The target was the Halobacterial output domain-containing protein from Halorubraceae, possibly a single domain of it.

Target sequence: MSVTATGHAESPSQAVVEAVAEREGVDPTDLTVPLYDAVDPEALDAVVQEALKYDDPSFRIEFRYYGYTISVSADGSVEVSETA

Starting binder sequence: MRRKRARIEGVEDLTPEEKRRLARLLIRAFTGLSEEEIEELIDSLDEDLPVFPVYRDEDGNQVAAHMGNEIEIFIEDD

Modelled complex:
Amino acid sequence: MSVTATGHAESPSQAVVEAVAEREGVDPTDLTVPLYDAVDPEALDAVVQEALKYDDPSFRIEFRYYGYTISVSADGSVEVSETA
Amino acid sequence: MRRKRARIEGVEDLTPEEKRRLARLLIRAFTGLSEEEIEELIDSLDEDLPVFPVYRDEDGNQVAAHMGNEIEIFIEDD
Repeated sequence: MSVTATGHAESPSQAVVEAVAEREGVDPTDLTVPLYDAVDPEALDAVVQEALKYDDPSFRIEFRYYGYTISVSADGSVEVSETA
Repeated sequence: MRRKRARIEGVEDLTPEEKRRLARLLIRAFTGLSEEEIEELIDSLDEDLPVFPVYRDEDGNQVAAHMGNEIEIFIEDD
């Protein structure tokens, strides 16, 4: 089953880890830099949960992790880009 | 040296209280500041001034924030 909703539905922080791991071509457990080095995962999830109340499609959180620019939207979708 | 840690976009239409709520959560997510330190930083931003207050956390990192059309957090490691 390749339903992406599973990754989105669990948490934004987990979606970030999974997206970076896929970009790296490794399992999430093989990443050498844990997400908590960049952001508190539970607190990141709280930001996204708060943002859902505002229903703004332009909402996004942008930060750097694992050498990538990470952009998380209010619906929990994650974009990974290599540089700004 | 890191100059920008995190940014929230899409917040222009929010009330000042809504922006403060998001800013508080963002600071908590990306910094090691205590709840008291977070409130001090937020209070310096509530005046709708383009202020970049510099705050030093327990690890010696300088933390600053800006709340305007976007909410930004800057952290500078030693």

Nothing here was measured in the laboratory: every structure and every effect on binding is a computational prediction.

## Trial 1

We began with A6E/L14I/A29I. The binder's A6 grazed target E62 and F63, L14 rested on target Y54, and A29 lay against target A43 with a backbone hydrogen bond to D40. With these edits, engagement with the target would likely be severely impaired. No reliable bound structure emerged, so we could not assign blame. The starting design remained our template, the best design so far.

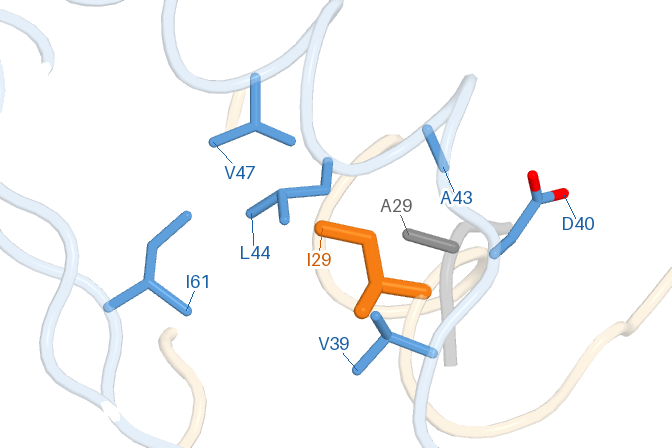
A29I near target V39, D40, A43, L44, V47 and I61, with the old side chain gray, the new one orange and target residues blue. Only one of the repeated predictions is pictured each time, with dashes for its possible hydrogen bonds; the description keeps to bonds found in a majority of the models.

## Trial 2

Next came E9S/L22F/V63I. The binder's E9 paired backbones with target R60 and lay against it, near the negatively charged E62. On the first helix, L22 touched target E50 and Y54, while the binder's V63 had no lasting contact. The combination appeared beneficial to predicted binding and became the template.

F22 added target A51 and F59 to leucine's contacts, and S9 kept the backbone bond without the like charge. Fuller packing and less repulsion could both have helped.

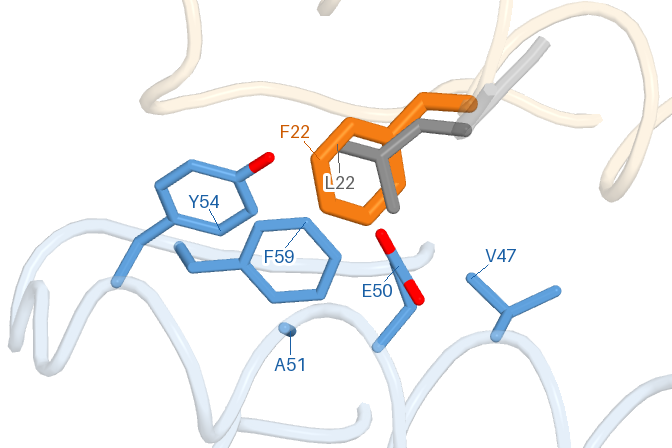
L22F with target V47, E50, A51, Y54 and F59.

## Trial 3

R28T shortened a binder helix residue that only brushed target A43. Introducing it was predicted to leave binding essentially intact, and we kept the template. Threonine grazed target D40 and A43, suggesting a peripheral position.

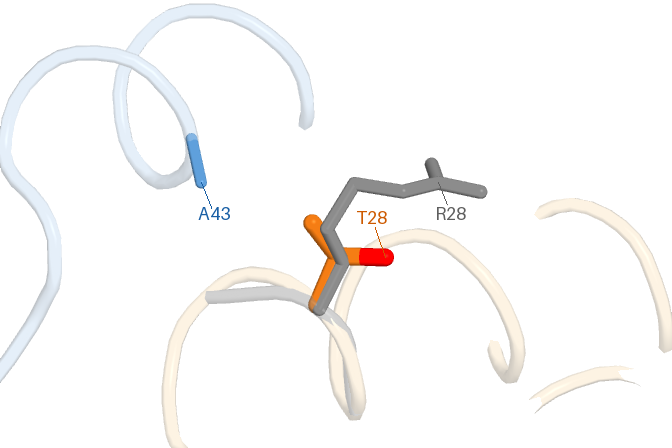
R28T beside target A43.

## Trial 4

In L14Y/I42V/D77E, only the binder's loop residue L14 had a steady partner, target Y54. With these edits, engagement would likely be enhanced, so all three entered the template.

Y14 kept that packing and hydrogen-bonded to target D56, while binder G10 gained a backbone bond to target S58. V42 and E77 made no steady contact. Tyrosine, offering both a ring and a hydroxyl, was the plausible contributor, though it was not tested alone.

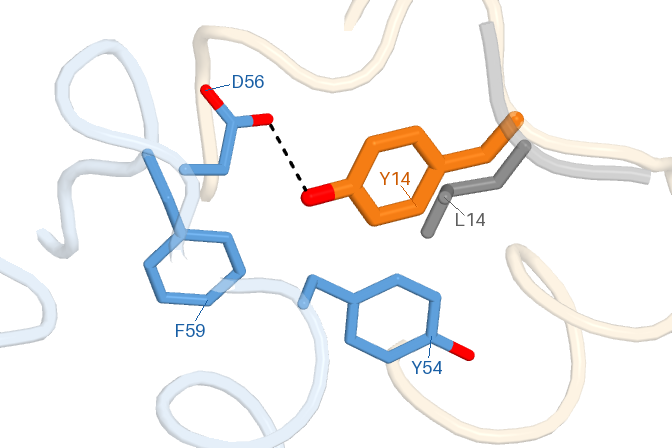
L14Y with target Y54, D56 and F59.

## Trial 5

R5K/E18D/F22N changed the binder's R5, which skimmed target E62, F63 and R64; E18, which leaned on target Y54; and F22, with its four partners. The set appeared strongly detrimental to predicted binding and was dropped.

K5 stayed marginal and D18 gained a hydrogen bond to Y54, but N22 merely grazed target V47. Binder R7 also lost its salt bridge to target E62, and the bonds from G10 and Y14 disappeared. Small, polar asparagine probably could not replace the ring's packing.

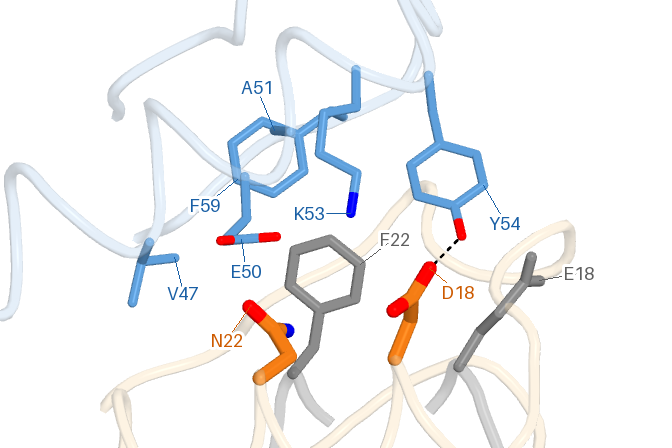
F22N and E18D with target V47, E50, A51, K53, Y54 and F59.

## Trial 6

Then came R7T/E18M/F30Y. The binder's R7 held target E62 by a backbone bond and a salt bridge, E18 touched target Y54, and F30 nestled against target A38, V39 and F63. Introducing these edits was predicted to lower binding, so the template stood.

T7 kept only the backbone bond. M18 still touched Y54, although binder Y14 no longer did, and Y30 lost F63. A hydroxyl may have suited that nonpolar patch poorly, but the causes were entangled.

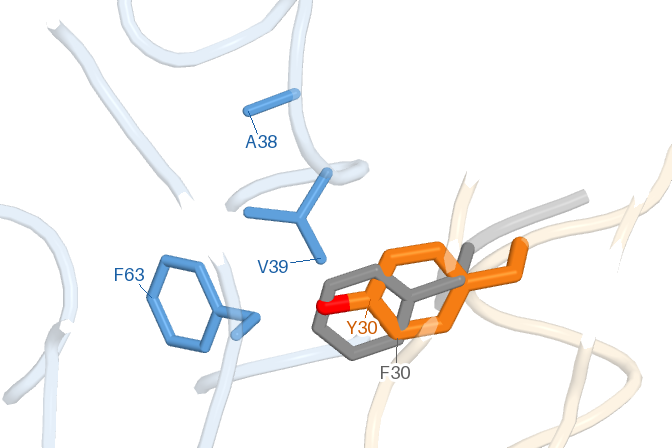
F30Y with target A38, V39 and F63.

## Trial 7

M1S changed the binder's first residue, which had no persistent target contact. If the binder took on this edit, its engagement would likely be enhanced, and we carried it forward. Serine made no steady contact either, and binder G10 lost its bond to target S58, so the contacts did not explain the gain.

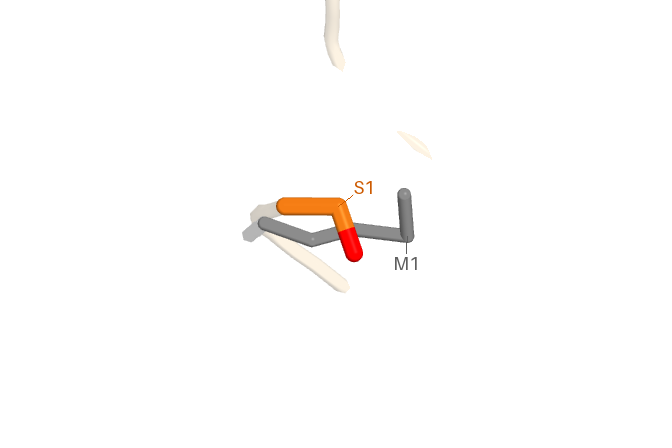
M1S, with no target residue close enough to draw.

## Trial 8

E18Q removed the charge from a binder residue lying against target Y54. It appeared inconsequential for predicted binding and was not adopted. Glutamine kept the contact, while binder I8 and L26 picked up target I61. The charge was apparently dispensable.

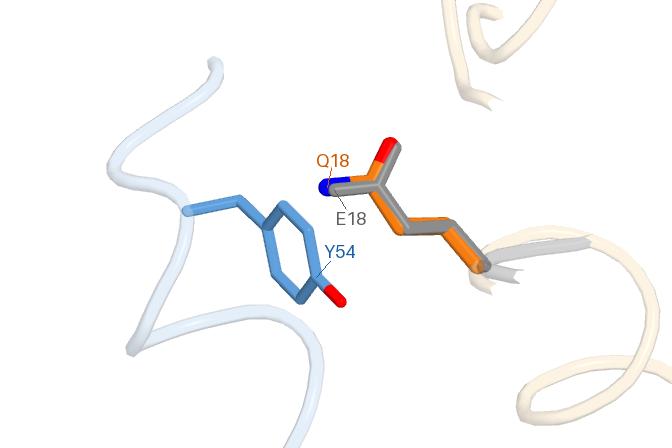
E18Q beside target Y54.

## Trial 9

Consider K4F/S9L/F30V. The binder's K4 lightly touched target D37 and A38, S9 paired backbones with target R60, and F30 covered target A38, V39 and F63. Introducing the three was expected to lower binding, and we set them aside.

L9 kept the backbone bond and added packing against R60 and E62. However, F4 found no steady partner and V30 barely reached A38 and V39. Either loss could have outweighed the added contact.

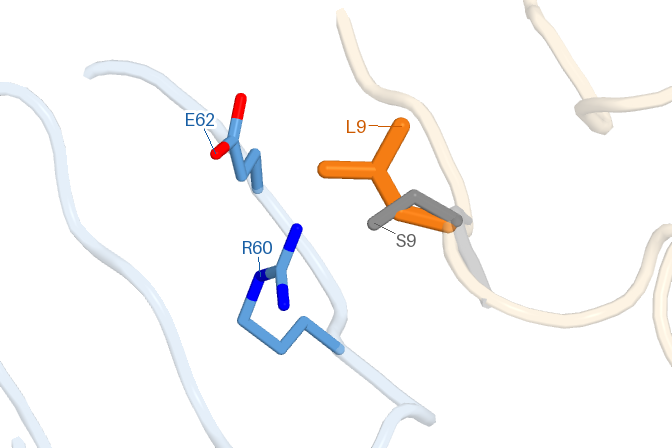
S9L with target R60 and E62.

## Trial 10

Y14R replaced the binder tyrosine that touched target Y54 and hydrogen-bonded to D56. With arginine there, engagement would likely be preserved, and the template stayed.

R14 still lay on Y54 but lacked the D56 bond. Binder R21 lost a hydrogen bond to Y54 and approached the like-charged target K53, while binder I8 and L26 gained target I61. The D56 bond therefore seemed optional.

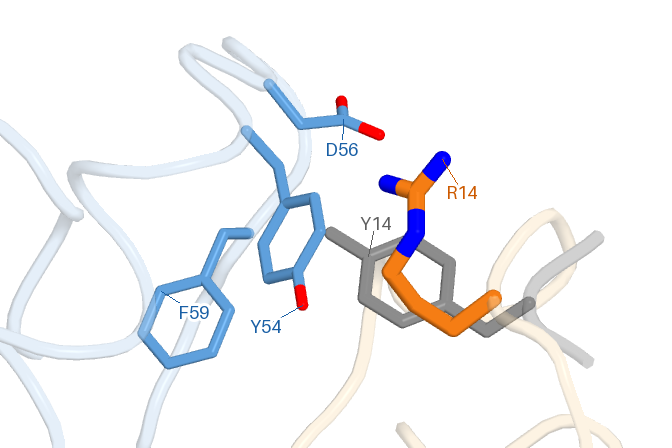
Y14R with target Y54, D56 and F59.

## Trial 11

F74V shrank a residue on the binder's fourth strand with no steady target contact. It appeared to make little difference to predicted binding and was not retained. Valine likewise stayed out of the interface.

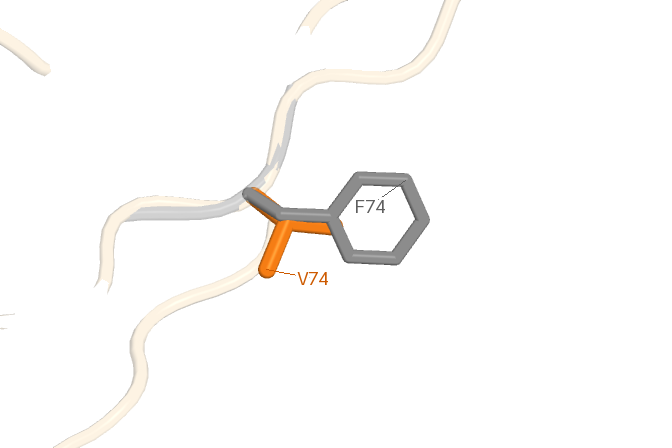
F74V, with no target residue within drawing range.

## Trial 12

In V11A/Y14H/E18K, the binder's V11 had rested on target F59, Y14 on target Y54 and D56, and E18 on Y54. Introducing these edits was predicted to lower binding, so we kept the template.

A11 lost F59, and H14 kept the D56 bond but lost Y54. K18 still touched Y54, though binder R21 no longer bonded to it. Thinner packing on the two target rings was a likely cause.

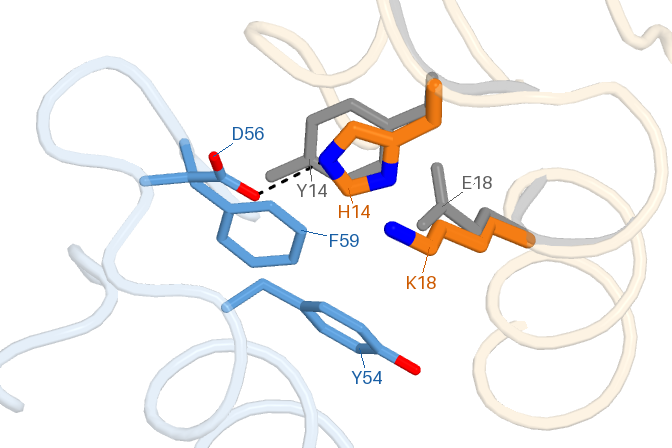
Y14H and E18K with target Y54, D56 and F59.

## Trial 13

K4M altered a lysine on the binder's first strand that just reached target D37 and A38. With this edit, engagement would likely be impaired, and it was rejected.

Methionine only skimmed target E62, and binder F30 lost target A38. Lysine's charge may have been useful near the acidic D37, although such faint contacts made this uncertain.

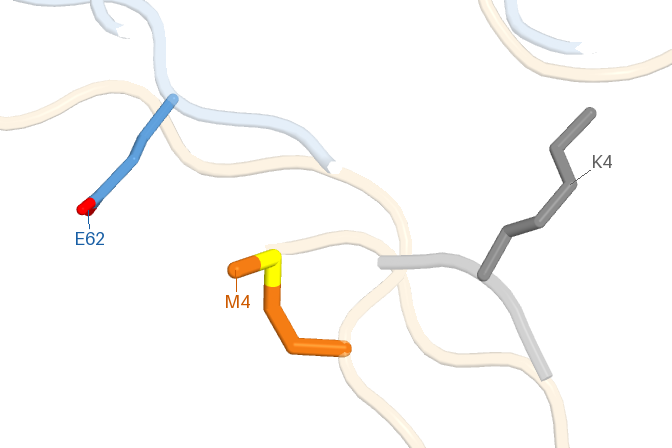
K4M near target E62, with the old binder laid onto the new pose.

## Trial 14

F22Y/L25F/A29E changed three positions along the binder's first helix. F22 touched target E50, A51, Y54 and F59; L25 touched V47 and E50; and A29 met D40 and A43. The set appeared highly detrimental to predicted binding and was discarded.

Y22 touched only target V47 and F59, and F25 shifted to A43, V47 and I61. E29 still bonded to D40's backbone but brought a negative charge close to that aspartate. Altered packing and repulsion probably both contributed.

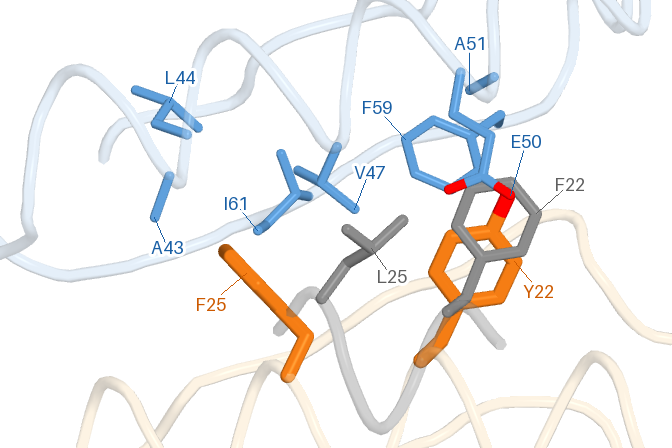
F22Y and L25F with target A43, L44, V47, E50, A51, F59 and I61.

## Trial 15

R7L replaced the binder arginine that formed a backbone bond and a salt bridge with target E62. Introducing it was predicted to leave binding about intact, and the template was unchanged.

Leucine kept the backbone bond and lay against E62. The salt bridge was apparently replaceable, at least by a side chain that could pack there.

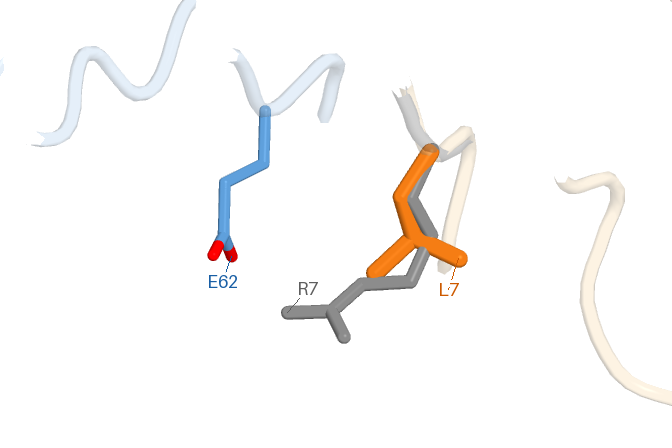
R7L beside target E62.

## Trial 16

A29M enlarged the binder alanine that touched target A43 and paired backbones with D40. With methionine there, engagement would likely be preserved, so we stayed with the template.

M29 kept the bond and reached target V39, A43, L44 and I61, but neighbouring binder F30 lost target A38, V39 and F63. One side chain's gain may have offset the other's loss.

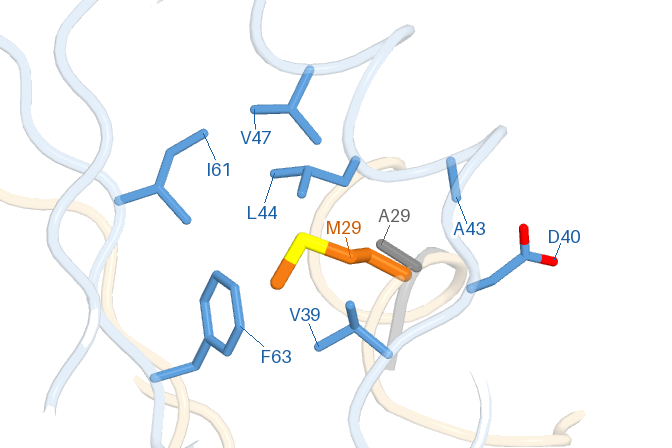
A29M with target V39, D40, A43, L44, V47, I61 and F63.

## Trial 17

In G10P/V11Q/F22P, the binder's G10 had grazed target D56 and S58, V11 had touched target F59, and F22 had spanned target E50, A51, Y54 and F59. The combination appeared very harmful to predicted binding and was dropped.

P10 only brushed D56, Q11 traded F59 for packing and a backbone bond with D56, and P22 retained F59 alone. Binder E18 and R21 also lost packing. Proline probably disturbed the helix as well as removing the aromatic ring.

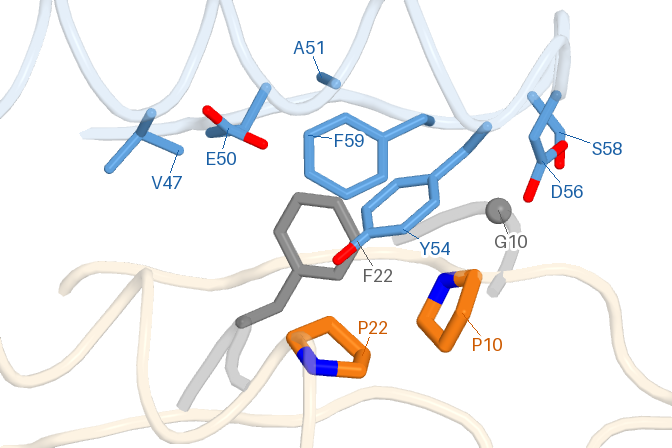
F22P and G10P with target V47, E50, A51, Y54, D56, S58 and F59.

## Trial 18

E18L/F22H/A29P changed the binder's E18, on target Y54; F22, between target E50, A51, Y54 and F59; and A29, at target D40 and A43. Introducing these edits was predicted to lower binding sharply, and the template stood.

No trustworthy complex emerged. A more polar ring at 22 and a helix-disrupting proline at 29 were plausible, unconfirmed causes.

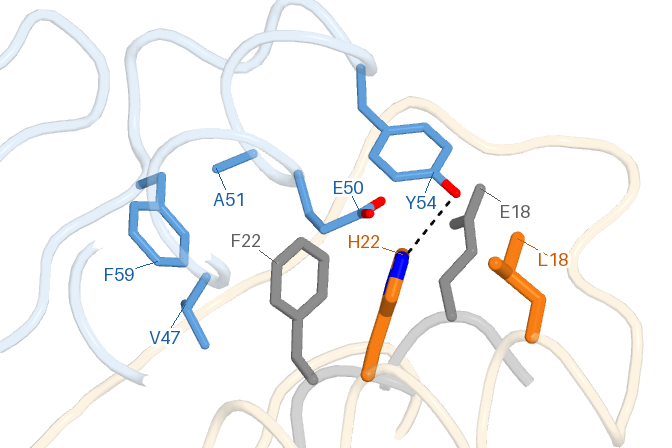
F22H and E18L with target V47, E50, A51, Y54 and F59.

## What the predictions favored

The best design came from trial 7 and carried M1S/E9S/L14Y/L22F/I42V/V63I/D77E. Its predicted binding was far better than the starting design's, with a confidently modelled interface.

Final binder sequence: SRRKRARISGVEDYTPEEKRRFARLLIRAFTGLSEEEIEELVDSLDEDLPVFPVYRDEDGNQIAAHMGNEIEIFIEED

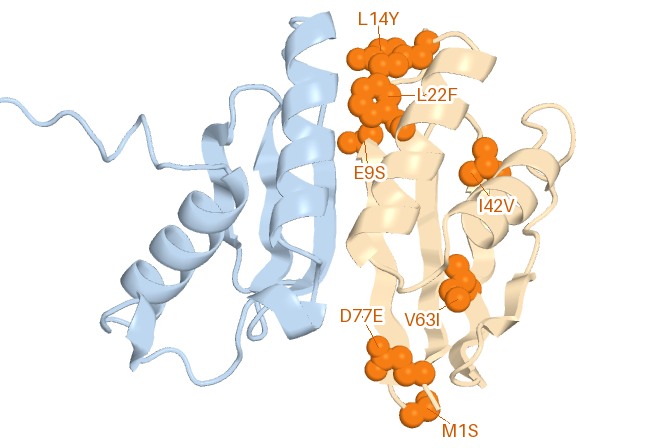
The final complex, with the target pale blue, the binder pale orange and side chains that differ from the start as orange spheres.

The predictions favored a binder that paired a strand with the target and laid a helix against it. Binder positions 7 and 9 bonded through their backbones to target E62 and R60. Arginine or leucine served at 7, and the best design had a small, uncharged serine at 9.

Nonpolar packing centred on target F59, met by binder I8, V11 and F22, and on target Y54. Phenylalanine was favored at 22: every design that replaced it was predicted to bind far worse, although each carried other edits. Tyrosine or arginine at 14 and glutamate or glutamine at 18 covered Y54, while binder R21 formed a salt bridge with target E50.

Further along the helix, binder L25 lay on target V47 and E50, alanine or methionine at 29 kept the backbone bond to target D40, and binder F30 covered target A38, V39 and F63. Lysine was preferred to methionine at binder position 4, despite its slight contacts.

The predictions argued against proline in the contact helix, polar replacements at 22, smaller side chains at 11 or 30, and an acidic residue beside target D40. Those warnings all came from combined edits, so they were less certain than the lessons from single ones.